# A nanobody interface with EutQ

The starting design is a nanobody (VHH) that sits with all three CDRs against the ethanolamine utilization protein EutQ. All structures and binding outcomes here are predictions, with no affinity measurements behind them.

Target sequence: METILTGTLTKAGSIHKVVGGYVGLPPMNEPGTVAAIGDSLHNPEGSVMSAGFFELKASEPLVYTYTYDEMKVVIKGEFILTDQATGEVTHAKERDVLFFPKGTTVKFETPEYGLGFFTGERSFAP

Starting nanobody: QVQLQESGGGLVQPGGSLRLSCAASGFTLRFYVMSWVRQAPGEGREWVSDIDGIEGDTFYADSVKGRFTIARDNVKNTLYLLMDSLKSDDTAVYYCARKVFLDTNGPEAFDHWGQGTQVTVSS

Co-folded model of the target and the binder:
Amino acid sequence: METILTGTLTKAGSIHKVVGGYVGLPPMNEPGTVAAIGDSLHNPEGSVMSAGFFELKASEPLVYTYTYDEMKVVIKGEFILTDQATGEVTHAKERDVLFFPKGTTVKFETPEYGLGFFTGERSFAP
Amino acid sequence: QVQLQESGGGLVQPGGSLRLSCAASGFTLRFYVMSWVRQAPGEGREWVSDIDGIEGDTFYADSVKGRFTIARDNVKNTLYLLMDSLKSDDTAVYYCARKVFLDTNGPEAFDHWGQGTQVTVSS
Repeated sequence: METILTGTLTKAGSIHKVVGGYVGLPPMNEPGTVAAIGDSLHNPEGSVMSAGFFELKASEPLVYTYTYDEMKVVIKGEFILTDQATGEVTHAKERDVLFFPKGTTVKFETPEYGLGFFTGERSFAP
Repeated sequence: QVQLQESGGGLVQPGGSLRLSCAASGFTLRFYVMSWVRQAPGEGREWVSDIDGIEGDTFYADSVKGRFTIARDNVKNTLYLLMDSLKSDDTAVYYCARKVFLDTNGPEAFDHWGQGTQVTVSS
């Protein structure tokens, strides 16, 4: 899917920067769920590494299955996370760091708003 | 509304080929693990193939490996099953389904199902 991303990639020597990577994130289009996700940067060579943002607003929960390892930090707001296999619930707030192992099925909820930055061991998928 | 609609089934001779399609609406296909599952007359449902979300890695039941290919078109939001070298025991209703648990292939692994399309392999 080609997306209309507002982020702008710039390079300063070896450093890559994307301005506005969380603006205009493409919707995930899950009925009843107000969720958006988009990749900002990846390692174009070497180790498989992609990074981006995930945004959730108060709505029906999003159930998502990780086929790769992912780390996430909560940038704004909060998430309520349920491991669907065990039923265990984790509350994550701003500046909390999360690890989602490959194979985990997670229910994402928020009482109002959640924005996370993630990096995952998977191919770039803008 | 999440919807999955299969098409492309039909009657085919042994050794023949078919391509099944599954049009997905109400969600973005590439974010999810998608499966083909079949049900032969009088039998339970048998997992056939998975394609995983972002990476698009593919997995197959031993009974179809080398003969069937799962694929997807993210622009059309459509899942495919390309079936070659068809045998009479491939006769079944074929379903596409969205998989939410990776450690099982039972019905509880899936949160949405299509209506199915009939494939009949007969001379």

Numbering is sequential along each chain, not an antibody scheme. Residues belong to the nanobody unless marked as the target's.

In CDR1, T28 hydrogen-bonds to target N29 and the target M28 backbone, F31 rests on target M28 and I37, and Y32 hydrogen-bonds to target E30. Framework V2 touches target P31. In CDR2, D52 meets target T67, while I54 and E55 lie along the target loop carrying R122, S123 and A125. In CDR3, R98 forms a salt bridge with target E30, and the V100 backbone hydrogen-bonds to target T65 and T105, with F101 and L102 packed alongside.

Each design is made from, and compared with, the best so far, called the template.

## CDR3 backbone and CDR1 aromatics

The predicted effect of V100H on binding is strongly detrimental. Valine's backbone bonds to target T65 and T105, whereas the histidine design has no reliable pose. A β-branched side chain favors an extended backbone, and the larger, polar ring may fit poorly beside these strands.

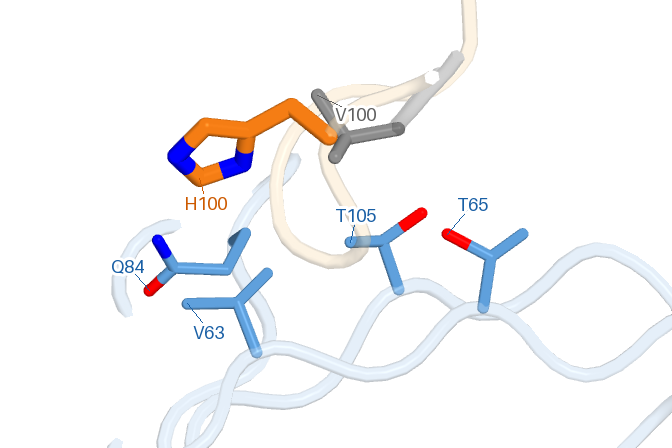
V100H laid onto the template's pose near target T65, Q84 and T105, with the old side chain gray, the new one orange and target residues blue. The close-ups each come from a single predicted structure, whose polar contacts are dashed; the description keeps to bonds found in a majority of the models.

Y32P is predicted to be very unfavorable against EutQ. Proline cannot replace tyrosine's hydrogen bond to target E30, and no dependable binding mode emerges. Its constrained backbone may also distort CDR1.

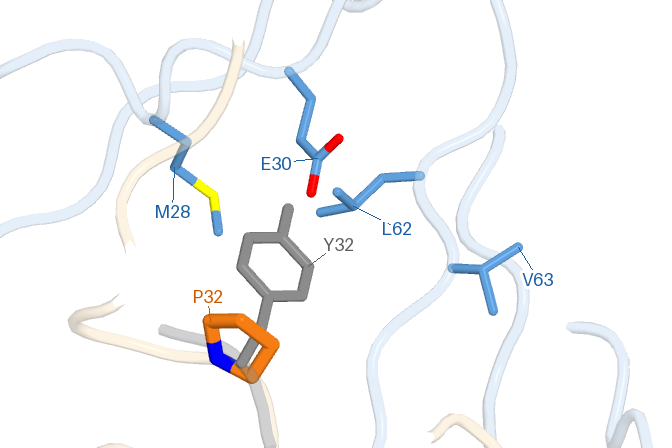
Y32P near target M28, E30, L62 and V63.

Modelling places F31D far below the template. The ring that covers target M28 and I37 is gone, and the nanobody's placement becomes uncertain. Burying a carboxylate against these hydrophobic residues is probably costly.

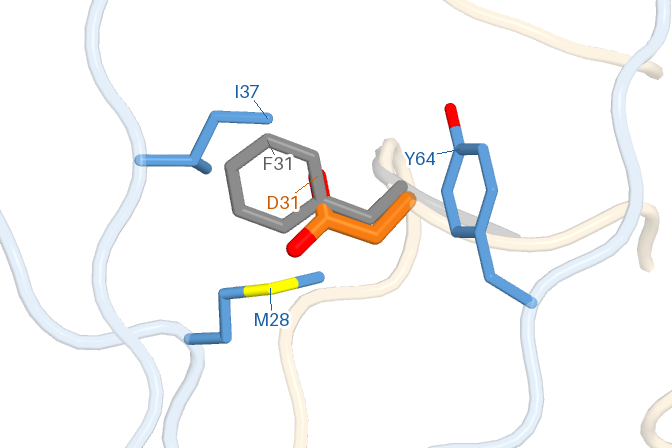
F31D laid onto the template's pose near target M28, I37 and Y64.

## CDR2 and the neighboring loops

The computed effect of G53Q is favorable, and this design becomes the template. Glycine only grazes target T67, while glutamine hydrogen-bonds to target Y64, T67 and the T65 backbone. Its amide, both donor and acceptor, suits this polar stretch. The gain apparently outweighs the loss of I54's contact with target A125, and of E55's contacts with target R122 and the S123 backbone.

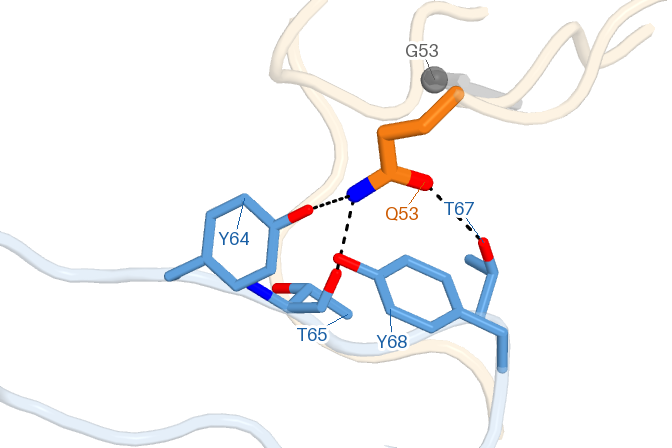
G53Q beside target Y64, T65, T67 and Y68.

T28L with V100Y is predicted to be very unfavorable. No trustworthy pose is found. Leucine lacks threonine's hydroxyl for bonding near target M28 and N29, and tyrosine may crowd the backbone pairing with target T65 and T105. Either could be responsible.

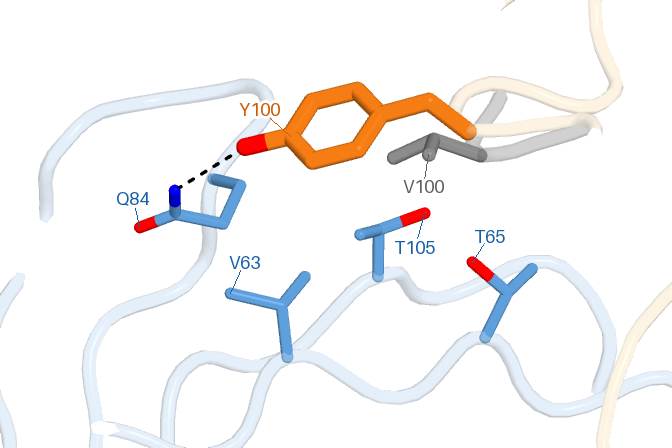
V100Y near target V63, T65, Q84 and T105.

The prediction for F31I with E55T falls far below the template, with no settled pose. E55 only brushes target S123 in the template, so losing the flat ring on target M28 and I37 seems the likelier cause, though the pair is not separated.

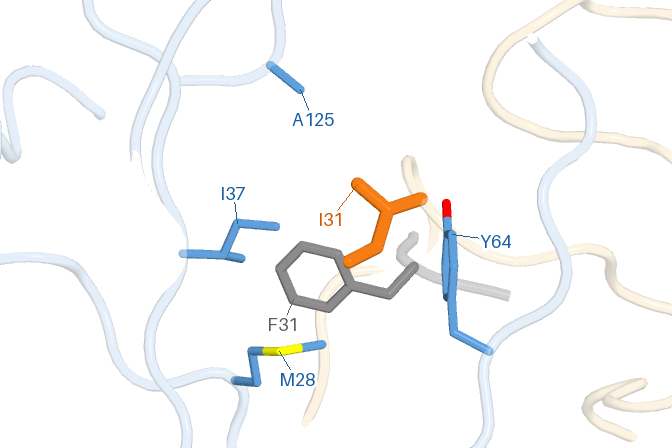
F31I near target M28, I37, Y64 and A125.

The modelled effect of I54L with K99R is favorable, and both enter the template. I54 lies against target Y68 and R122, whereas L54 lies against target R122 and A125. Position 99 skims target T65 with either side chain. Elsewhere, Q53 gains packing against target Y64 and T67, and T28 loses its bond to target N29. Leucine's shape may seat CDR2 better, but neither substitution can be credited alone.

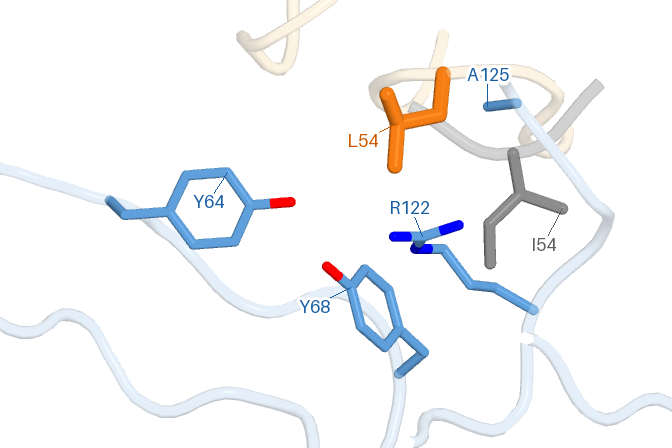
I54L, with the old binder laid onto the new pose, near target Y68, R122 and A125.

## Around target E30 and P31

R98Y is computed to be very unfavorable. Tyrosine cannot form arginine's salt bridge with target E30, and the complex has no well-defined arrangement. The charge pair probably helps anchor CDR3.

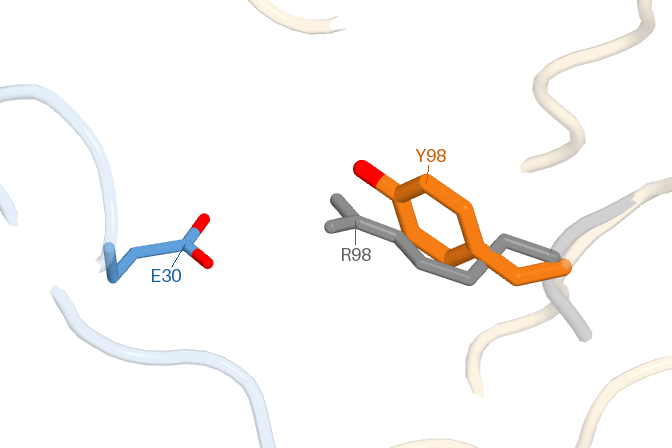
R98Y laid onto the template's pose beside target E30.

Modelling puts G26S about level with the template, so it is not carried forward. Glycine makes glancing contact with target N29 and P31, and serine extends this only to target E30. T28 regains its bond to target N29 without evident benefit.

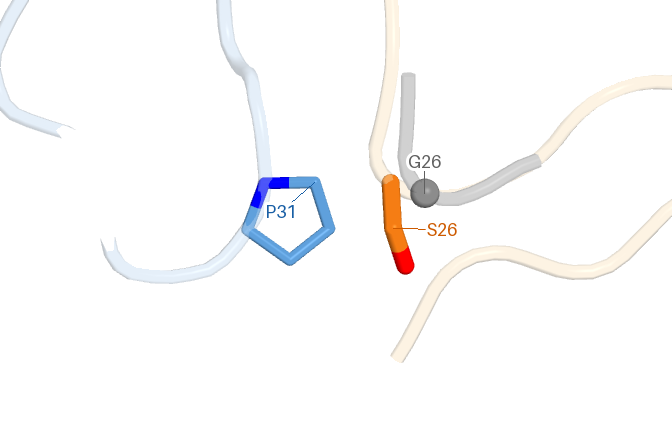
G26S beside target P31.

## The target's T65 strand and flanking loops

The predicted effect of Q53G with R99K, both reversions, is strongly detrimental. Glycine gives up glutamine's bonds and packing along target Y64, T65, T67 and Y68, and R30 loses a hydrogen bond to the target A125 backbone. Position 99 remains marginal, which points to position 53 without isolating it.

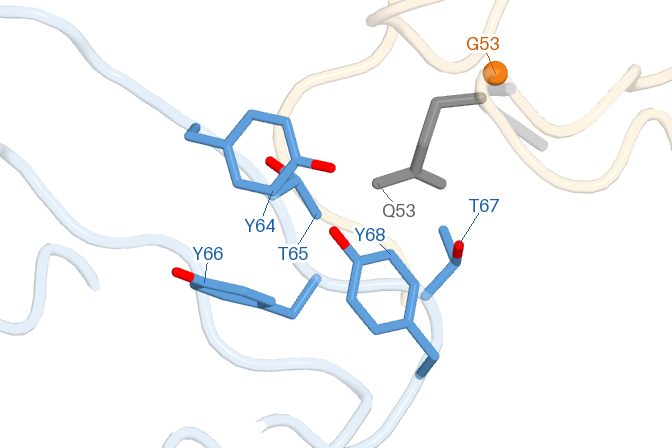
Q53G beside target Y64 through Y68.

T28M with R30F is very unfavorable in the prediction. Position 28 trades its hydrogen bond to the target M28 backbone for packing against target M1. Position 30 trades its bond to the target A125 backbone for packing on that residue. Nonpolar contact appears a poor replacement at one or both sites.

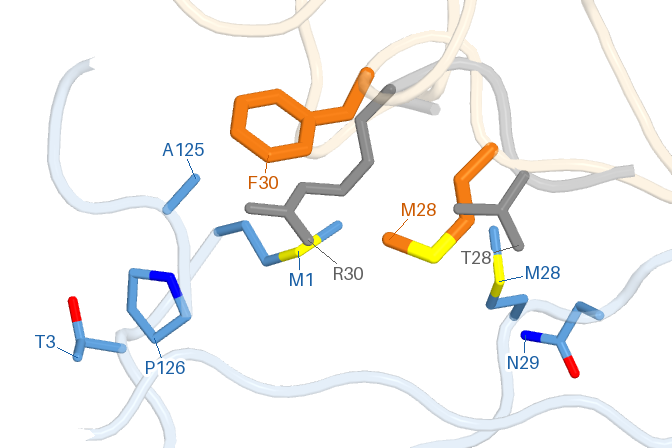
T28M and R30F near target M1, M28, N29 and A125.

Computation ranks F31R with L54W far below the template and yields no credible pose. Arginine brings charge to hydrophobic target M28 and I37, while tryptophan may be too bulky for leucine's place against target R122 and A125.

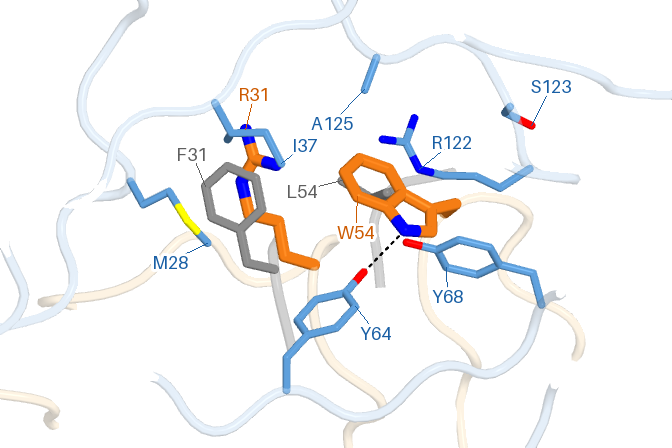
F31R and L54W near target M28, I37, R122 and A125.

The predicted effect of Y32H with E55G is strongly favorable, and both join the template. Histidine keeps the hydrogen bond to target E30. Glycine drops the contact with target S123, which L54 picks up. T28 regains its bond to target N29, but Q53 loses its contacts with target Y64 and its packing on target T67, and R30 approaches the like-charged target R122. These mixed changes do not explain so large a gain. A smaller ring at 32 or a more flexible CDR2 turn might contribute.

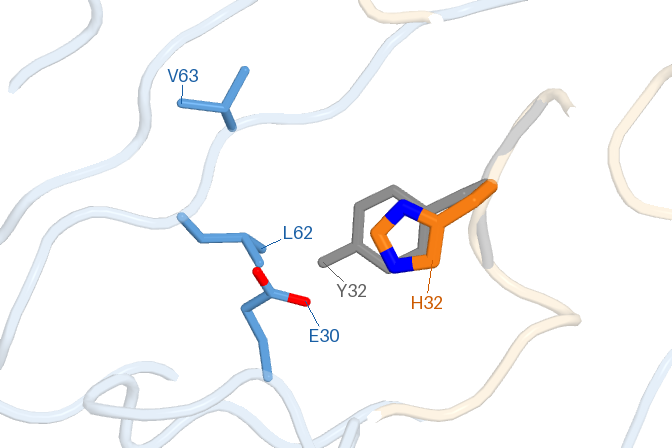
Y32H near target E30, L62 and V63.

## Contacts across the three CDRs

F31L with R98N is modelled as very unfavorable. Leucine touches target M28 and E30 but no longer target I37, and asparagine makes no lasting contact in place of the salt bridge. The bonds from T28 to target N29 and from R30 to target A125 also disappear. Shorter reach, lost charge or both may account for the drop.

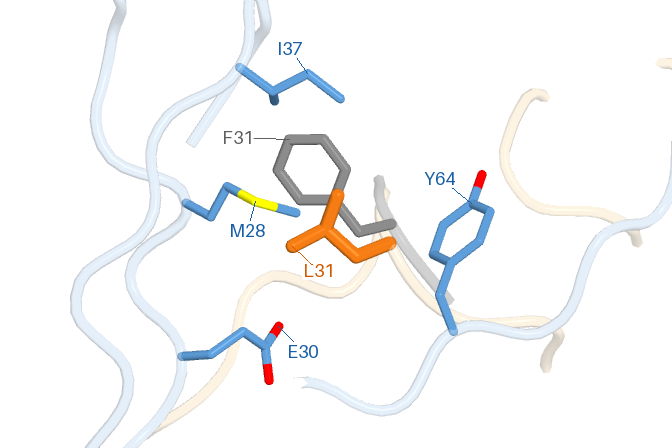
F31L near target M28, E30, I37 and Y64.

The prediction places Q53G with G55Q far below the template. Position 53 loses its bonds to target T67 and the T65 backbone, while Q55 leans on target R122. L54 shifts from target S123 toward target Y68 and R122, and T28 loses its bond to target N29. Glutamine at 55 apparently cannot stand in for glutamine at 53, and may carry its own cost.

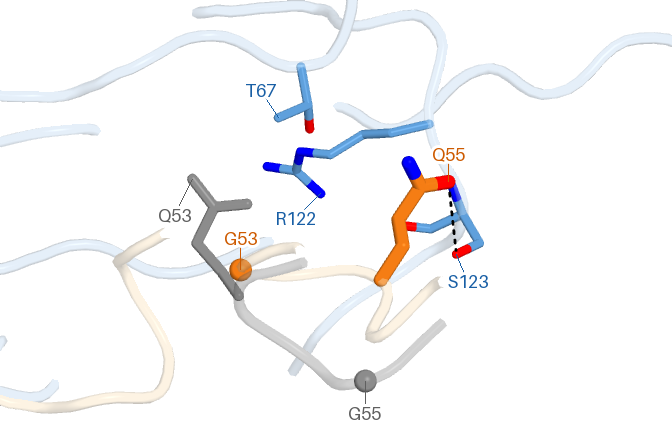
Q53G and G55Q, with the old binder laid onto the new pose, near target T67, R122 and S123.

The computed effect of L102F is detrimental, and the template keeps leucine. Both side chains rest against target T65 and T67, so the contacts do not explain the difference.

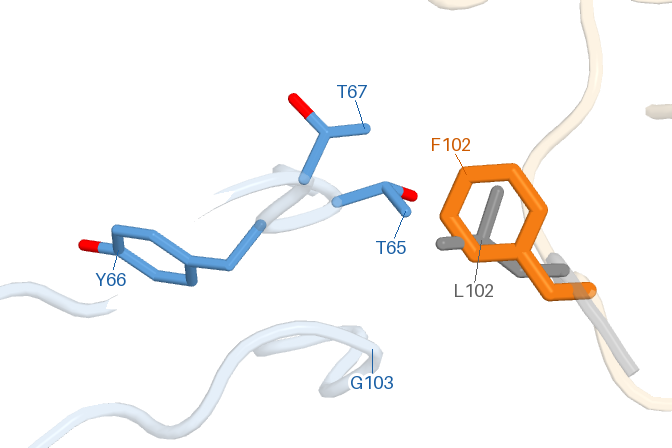
L102F near target T65, Y66, T67 and G103.

## The whole interface

The best design carries Y32H, G53Q, I54L, E55G and K99R. It is predicted to bind far better than the start, and its interface is modelled with confidence.

Final nanobody: QVQLQESGGGLVQPGGSLRLSCAASGFTLRFHVMSWVRQAPGEGREWVSDIDQLGGDTFYADSVKGRFTIARDNVKNTLYLLMDSLKSDDTAVYYCARRVFLDTNGPEAFDHWGQGTQVTVSS

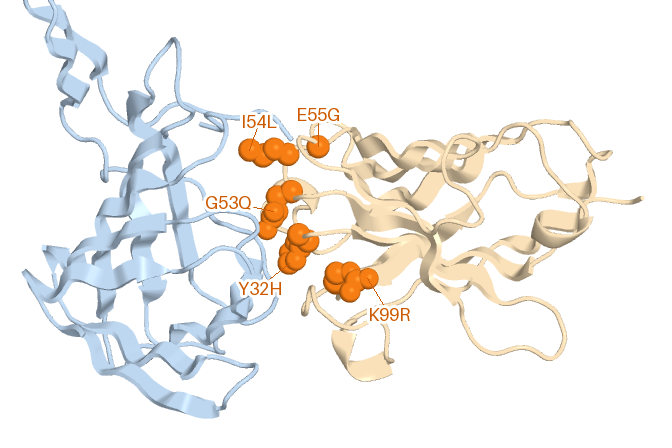
The final complex, with EutQ pale blue, the nanobody pale orange and side chains that differ from the start as orange spheres.

The predictions favor an aromatic F31 over target M28 and I37, a positive R98 at target E30, and a hydrogen-bonding ring at 32 beside it. Along the target strands they favor the amide of Q53 reaching target T65 and T67, a compact V100 with its backbone bonded to target T65 and T105, and leucine over phenylalanine at 102. Polar T28 and R30, L54 with R99, and H32 with G55 are supported only as pairs.

They disfavor charge at 31, proline at 32, bulky rings at 100 and loss of the positive charge at 98. Designs with an aliphatic residue at 31 or a return to glycine at 53 also fare poorly, though always alongside another substitution.